Mutations in a nanobody directed at a glutaredoxin-related protein

The target was a glutaredoxin-related protein from Pasteurellaceae, possibly a single domain of it.

Target sequence: MKPIVYFAPWCPDTAPFFAELERLHADVEKVDMVGNPAGLKAFLKLRDNHPAFESVKQNGYIGIPALLLDNGDVVLDKDQLAAIFNK

Starting nanobody (VHH) sequence: QLQLVESGGGLVQPGGSLRLSCEASGFTVSKYIMGWYRQAPGKQRELVAFIFPNGDTLYADSVKGRFTISRDNAKNTVYLQMNSLRPEDTAIYYCATLVFSRDSPYGARIYWGKGTPVTVSS

Backbone model:
């Protein structure tokens, strides 16, 4: 399964996160939540049920961009992407 | 200051209807994804419905066909029309918005209202 990144274009973290993915040549499926009800519904199901979002939920953040890996892990911090995709 | 104030909750018999309102201040509702979550006692807060700036909607499977989300831009208000209510719809209903935040390293936040309680019982 290809990793999936959930994002919103208006989020200021989106551009730096995608720039890091591009720098690392990461092959990911991009799911835009804005203007996309199915994409938002899928993201909210993940967010509401995955432990990786516990801290962001407690602090009132949405938790995007969010990278869902093949193994079910979720990455919210772009500084962790190199360790995952380092080649 | 961003504020969300819910109203319209109450006690209703099964099969009945209620209309919830969420009046927003400090921002324009038509510019944000606006919606509703609910939380029954001892359970996680769960998605109910959202309305997008372009008017598109989404609904949880459990309420689809029974609940309708809408908005009135002139009143800066979002509504949830709840029909064919069931005891399992009993919860506190929270208005929610997805709003950009300058304080977040992720750049986006969810804001919640205080909630309005809905009880569906005989």
């Amino acid at each position: 399964m290809k990793p999936i990144v959930y994002f919103a274009p208006w989020c200021p973290d989106t551009a730096p996160f995608f720039a890091e993915l591009e720098r690392l040549h990461a092959d990911v499926e991009k799911v835009d939540m804005v203007g996309n009800p199915a994409g938002l519904k899928a993201f909210l199901k993940l967010r509401d049920n995955h432990p990786a979002f516990e801290s962001v939920k407690q602090n009132g953040y949405i938790g995007i961009p969010a990278l869902l890996l093949d193994n079910g892990d979720v990455v919210l911090d772009k500084d962790q992407l190199a360790a995952i995709f380092n080649k | 200051q961003l504020q969300l104030v819910e109203s319209g909750g109450g006690l209703v018999q099964p099969g009945g209807s209620l209309r919830l309102s969420c009046e927003a201040s400090g921002f324009t509702v038509s510019k944000y994804i606006m919606g509703w979550y609910r939380q029954a006692p001892g359970k996680q807060r769960e998605l109910v419905a959202f309305i997008f700036p372009n008017g598109d909607t989404l609904y949880a499977d459990s309420v689809k066909g029974r609940f309708t989300i809408s908005r009135d831009n002139a009143k800066n208000t979002v509504y949830l029309q709840m029909n064919s209510l069931r005891p399992e719809d009993t919860a506190i209903y929270y208005c929610a918005t997805l709003v950009f935040s300058r304080d977040s390293p992720y750049g986006a936040r969810i804001y919640w209202g205080k909630g309005t309680p809905v009880t569906v019982s005989s």

The target site combined helical residues, including P37, L40, K41, L44 and D48, with loops around W10, V34 and I62. Numbering is sequential along each chain and follows no antibody scheme. All structures and binding effects described here were computed, not measured. Each variant was made from, and compared with, the best design up to that point, called the baseline.

The first variant carried I110M in CDR3, where I110 lay against target I62 and shared a backbone hydrogen bond with target G60. In the predictions, the mutation appeared to boost binding, and it entered the baseline. M110 kept the hydrogen bond but lost the I62 contact, so the contacts did not explain the gain.

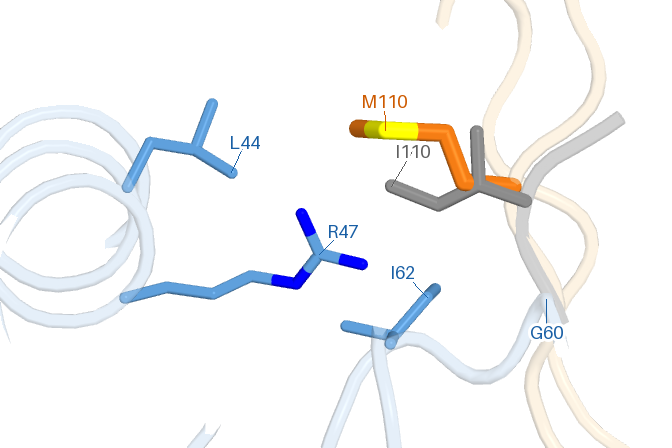
I110M near target G60 and I62, with the old side chain gray, the new one orange and target residues blue. Throughout, dashed lines are the polar contacts of just the one model drawn; the discussion ignores those that don't recur across predictions.

F52W enlarged a CDR2 ring that covered target G35, N36, P37 and L40. Once it was in the sequence, predicted affinity was lower. W52 hydrogen-bonded to the backbone of target V34 but gave up G35 and N36, while binder D56 and L58 lost target P37. The larger ring probably disturbed its neighbors' fit.

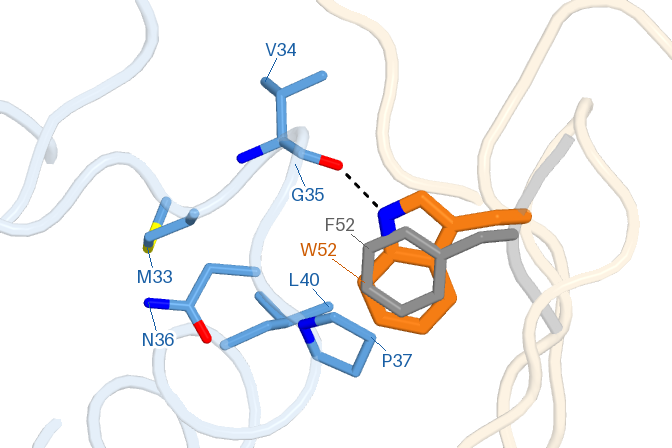
F52W beside target V34, G35, N36, P37 and L40.

L98W and S101I were made together in CDR3, where L98 contacted target L40 and I62, and S101 grazed target W10 and P12. Set against the baseline, the variant was a far weaker binder in the model. No reliable bound structure emerged. Tryptophan may have crowded the interface, but neither mutation was tested alone.

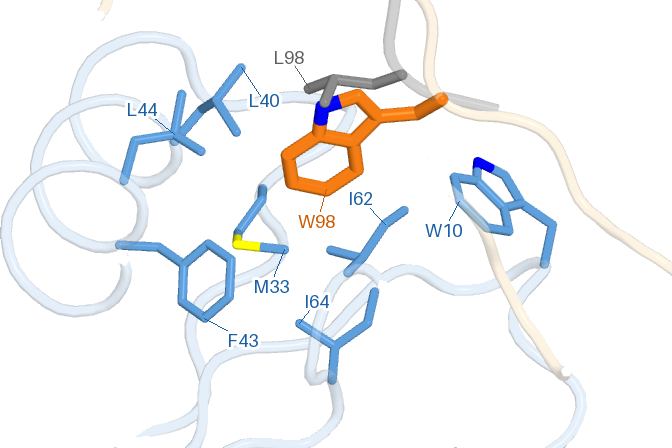
L98W among target M33, L40, F43 and I62.

R109K replaced a CDR3 arginine that hydrogen-bonded to the backbone of target N59 and rested on target G60 and Y61. The variant was about equal to the baseline in predicted binding and was not retained. K109 kept only Y61, but new contacts from binder F52 to target V34 and binder F100 to target M33 may have compensated.

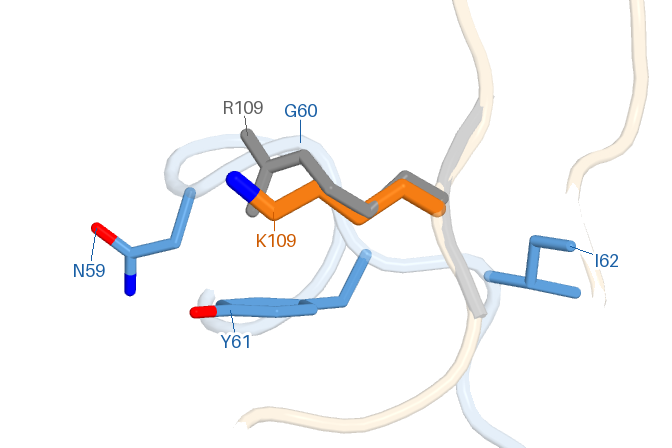
R109K alongside target N59, G60 and Y61.

F50M removed a CDR2 ring that sat against target L44. The substitution sharply reduced predicted affinity. The complex could not be modelled with confidence, which suggested that flexible methionine was a poor substitute for a broad, rigid ring.

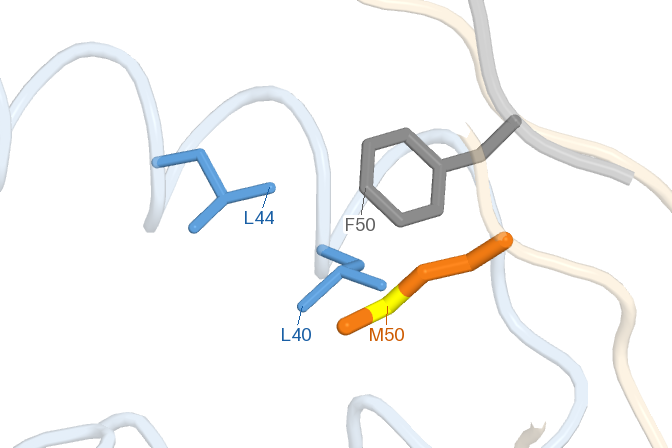
F50M with target L40 and L44.

M110D put an acid at the CDR3 position whose backbone bonded to target G60. By the calculations, it appeared to compromise binding severely. No dependable binding orientation was found. Since isoleucine and methionine were both accommodated, the likely cost was partly burying a charge.

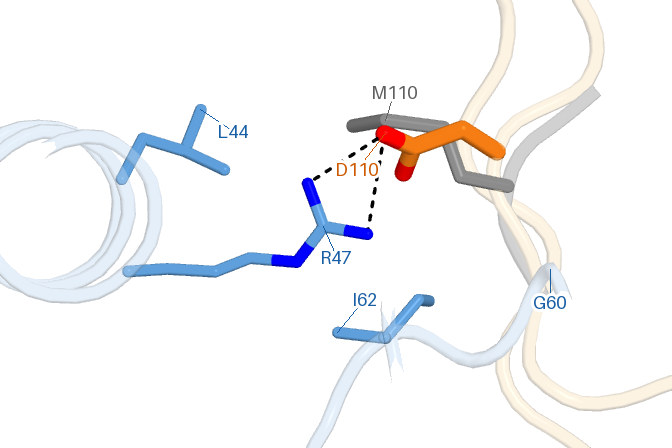
M110D near target L44, R47, G60 and I62.

L58F altered a CDR2 leucine that touched target P37, L40 and K41. With phenylalanine in place, computed affinity was far lower. The binder's placement became uncertain, perhaps because the ring was too bulky to lie against the helix.

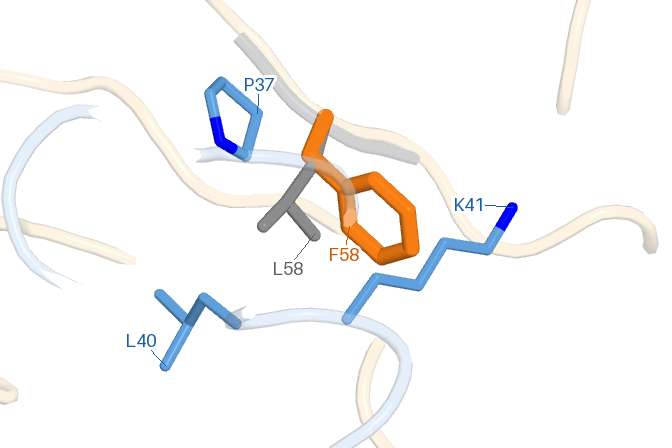
L58F, laid onto the earlier design's pose, beside target P37, L40 and K41.

L58F, at that same helix contact, was then paired with G107V, at a CDR3 glycine that skimmed target P12. Against the baseline, this variant was predicted to be a much weaker binder. It gave no trustworthy complex. L58F alone had sufficed for such a loss, leaving the effect of G107V unknown.

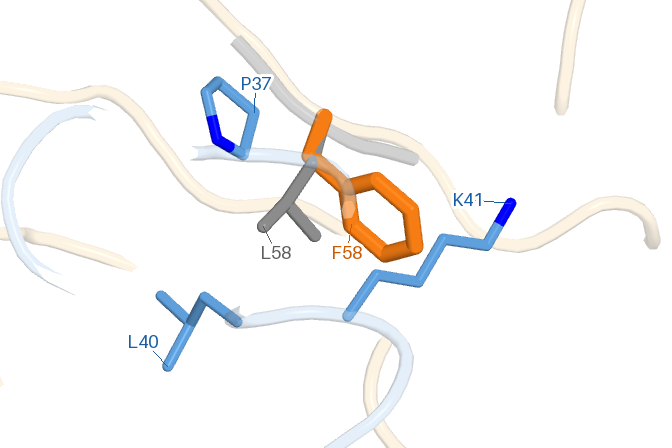
L58F from the paired variant, overlaid on the earlier design's pose, with target P37, L40 and K41.

L98N placed an amide where binder L98 met target L40 and I62. The variant was a far weaker predicted binder than the baseline. Its contacts could not be assigned, but polar asparagine presumably matched those two hydrocarbon side chains poorly.

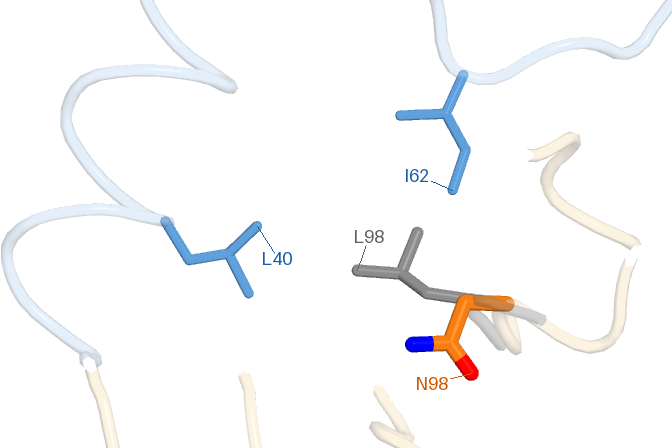
L98N, superimposed on the earlier design's pose, with target L40 and I62.

R102N shortened a CDR3 residue that leaned on target W10. The substitution was roughly neutral for modelled affinity and was not carried forward. N102 made no lasting target contact, implying that the arginine's contact was dispensable.

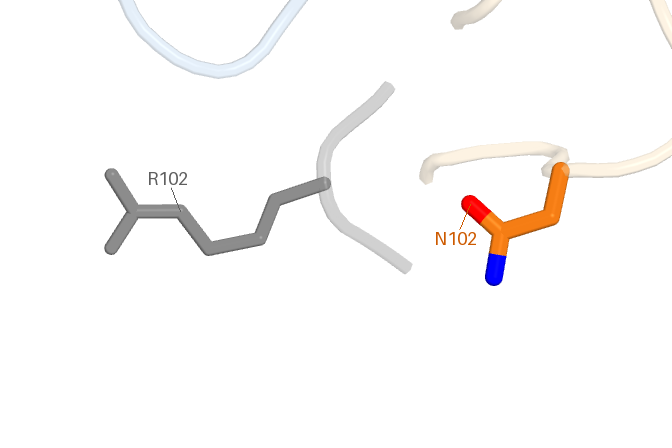
R102N, with the old binder laid onto the new pose and no target residue near enough to draw.

I33S changed a CDR1 isoleucine in contact with target L40. In the model, it appeared to compromise binding heavily. No well-defined complex resulted, probably because small, polar serine could not supply hydrophobic cover for L40.

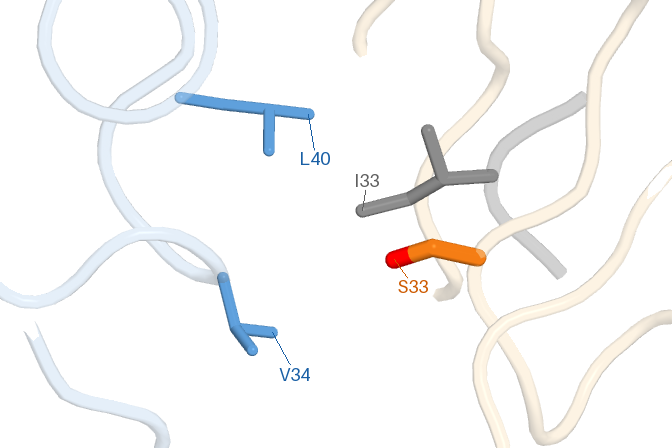
I33S next to target V34 and L40.

A108S added a hydroxyl to a CDR3 alanine that touched target I62 and I64 and shared a backbone hydrogen bond with I62. Once it was present, predicted affinity was higher, and A108S joined I110M in the baseline. S108 kept both interactions with I62 but lost I64, while binder F52 exchanged target G35 for V34. The hydroxyl had no evident target partner, so the cause of the gain was unclear.

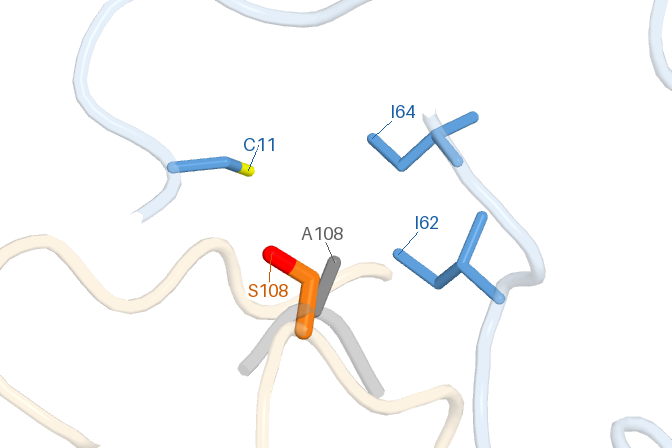
A108S with target C11, I62 and I64.

L58E introduced a charge where binder L58 met target P37, L40 and K41. Compared with the new baseline, the variant was a weaker binder by prediction. E58 kept P37 and K41 and formed a salt bridge with the latter, but both it and binder L98 lost target L40. Binder L47 and F50 gained helix contacts, yet these and the ion pair apparently did not make up for leucine's nonpolar fit.

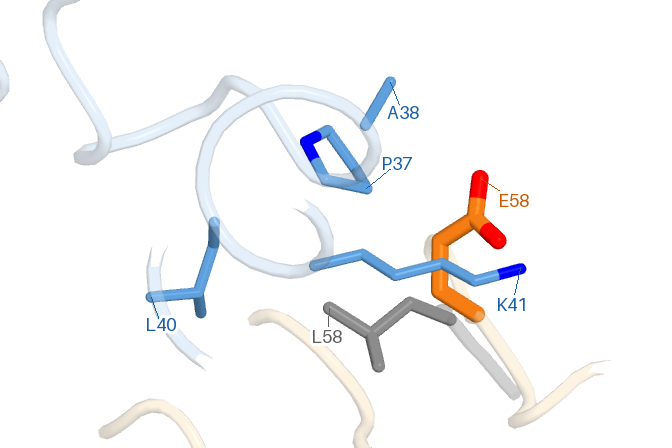
L58E beside target P37, L40 and K41.

F52T and L58G shrank two CDR2 residues, the first touching target V34, N36, P37 and L40, the second target P37, L40 and K41. The variant was computed to be a far weaker binder than the baseline. T52 only brushed V34 and L40, G58 had no stable contact, and binder F50 shifted from target L44 to P37 and L40. Too much hydrophobic surface had probably been removed.

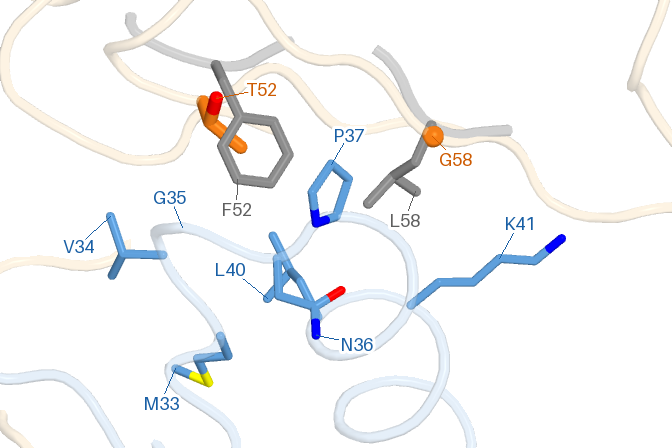
F52T and L58G with target V34, P37, L40 and K41.

F52T, at the ring spanning target V34, N36, P37 and L40, was also combined with D56G, at a CDR2 aspartate resting on P37. The pair was approximately neutral for predicted affinity and was not adopted. Both new residues made only glancing contact, while binder I33 gained target V34 and binder L47 gained target L44. This tolerance pointed to L58G as the likelier cause of the preceding loss, although it was never isolated.

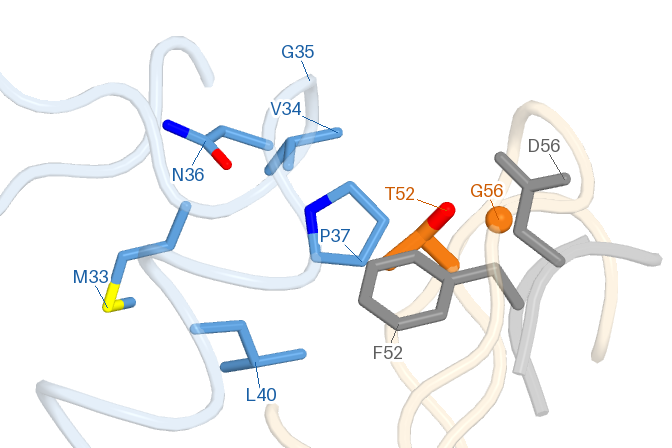
F52T and D56G with target V34, N36, P37 and L40.

I33V trimmed the CDR1 residue on target L40, and the accompanying S104K changed a CDR3 serine with no persistent target contact. In the calculations, the pair appeared to boost binding, and both entered the baseline. V33 touched target V34 as well as L40, while K104 remained unengaged. Binder Y32, F50 and F52 gained target W10, L40 and G35, respectively, although binder L98 and F100 lost contacts. Valine may have let the binder settle differently, but its effect could not be separated from that of lysine.

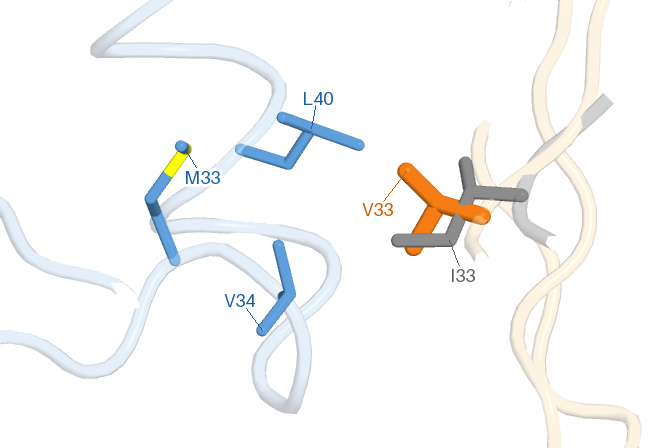
I33V near target M33, V34 and L40.

L58E was tested on this baseline too, where L58 still contacted target P37, L40 and K41. With glutamate in the sequence, expected affinity was far lower. This time no credible complex formed, suggesting that the size of the penalty depended on the surrounding sequence.

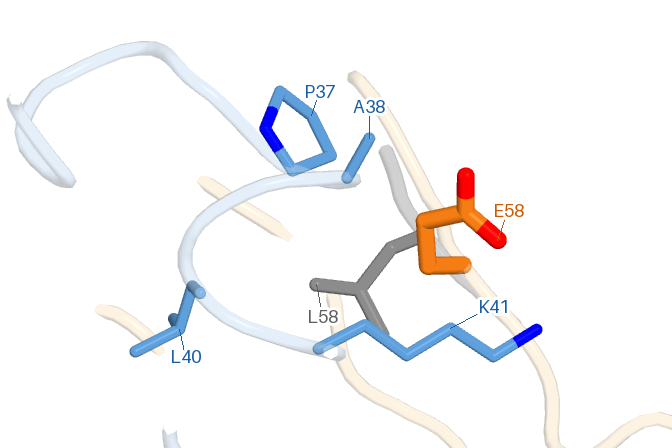
L58E with target P37, A38, L40 and K41.

T57I altered a CDR2 threonine in marginal contact with target P37. Set against the baseline, the variant was an essentially equivalent binder in the model and was not kept. I57 remained peripheral, which probably explained the tolerance, although binder Y59 lost its backbone hydrogen bond to target K41.

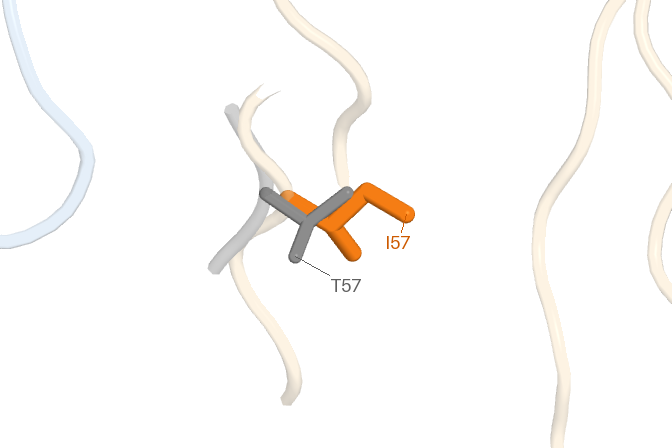
T57I, with no target residue close enough to be drawn.

The best design overall carried I33V, S104K, A108S and I110M. It was predicted to bind far better than the starting nanobody, and its interface was modelled with confidence.

Final sequence: QLQLVESGGGLVQPGGSLRLSCEASGFTVSKYVMGWYRQAPGKQRELVAFIFPNGDTLYADSVKGRFTISRDNAKNTVYLQMNSLRPEDTAIYYCATLVFSRDKPYGSRMYWGKGTPVTVSS

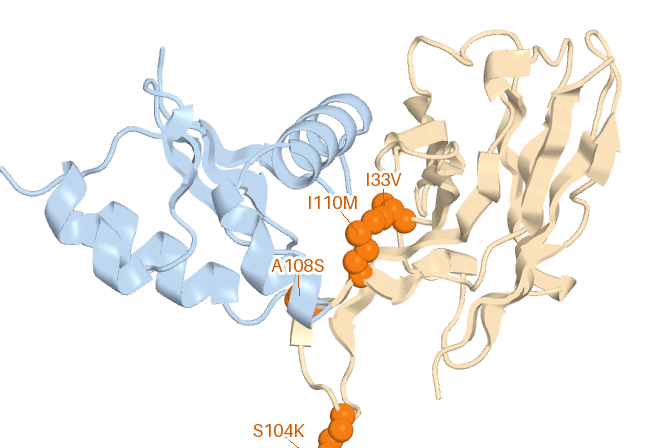
The whole final complex, with the target pale blue, the binder pale orange and the side chains changed from the start as orange spheres.

Taken together, the predictions favored a binder that covered target P37, L40, L44 and I62 with nonpolar side chains of suitable size: valine or isoleucine at binder position 33, phenylalanine at 50, and leucine at 58 and 98. Binder F52 extended this patch, though it was replaceable by threonine alongside D56G. Around it, binder Y37 hydrogen-bonded to target D48, and binder Y59 and D61 held target K41 through a backbone hydrogen bond and a salt bridge; these three were never varied. In CDR3, serine was preferred at 108 and methionine at 110, with their backbones paired to target I62 and G60. Binder positions 57, 102 and 109 tolerated the changes tried. The predictions argued against polar or charged replacements at 33, 58, 98 and 110, larger side chains at 52 and 58, and loss of the ring at 50. They did not reward a new hydrogen bond or salt bridge gained at the expense of existing packing.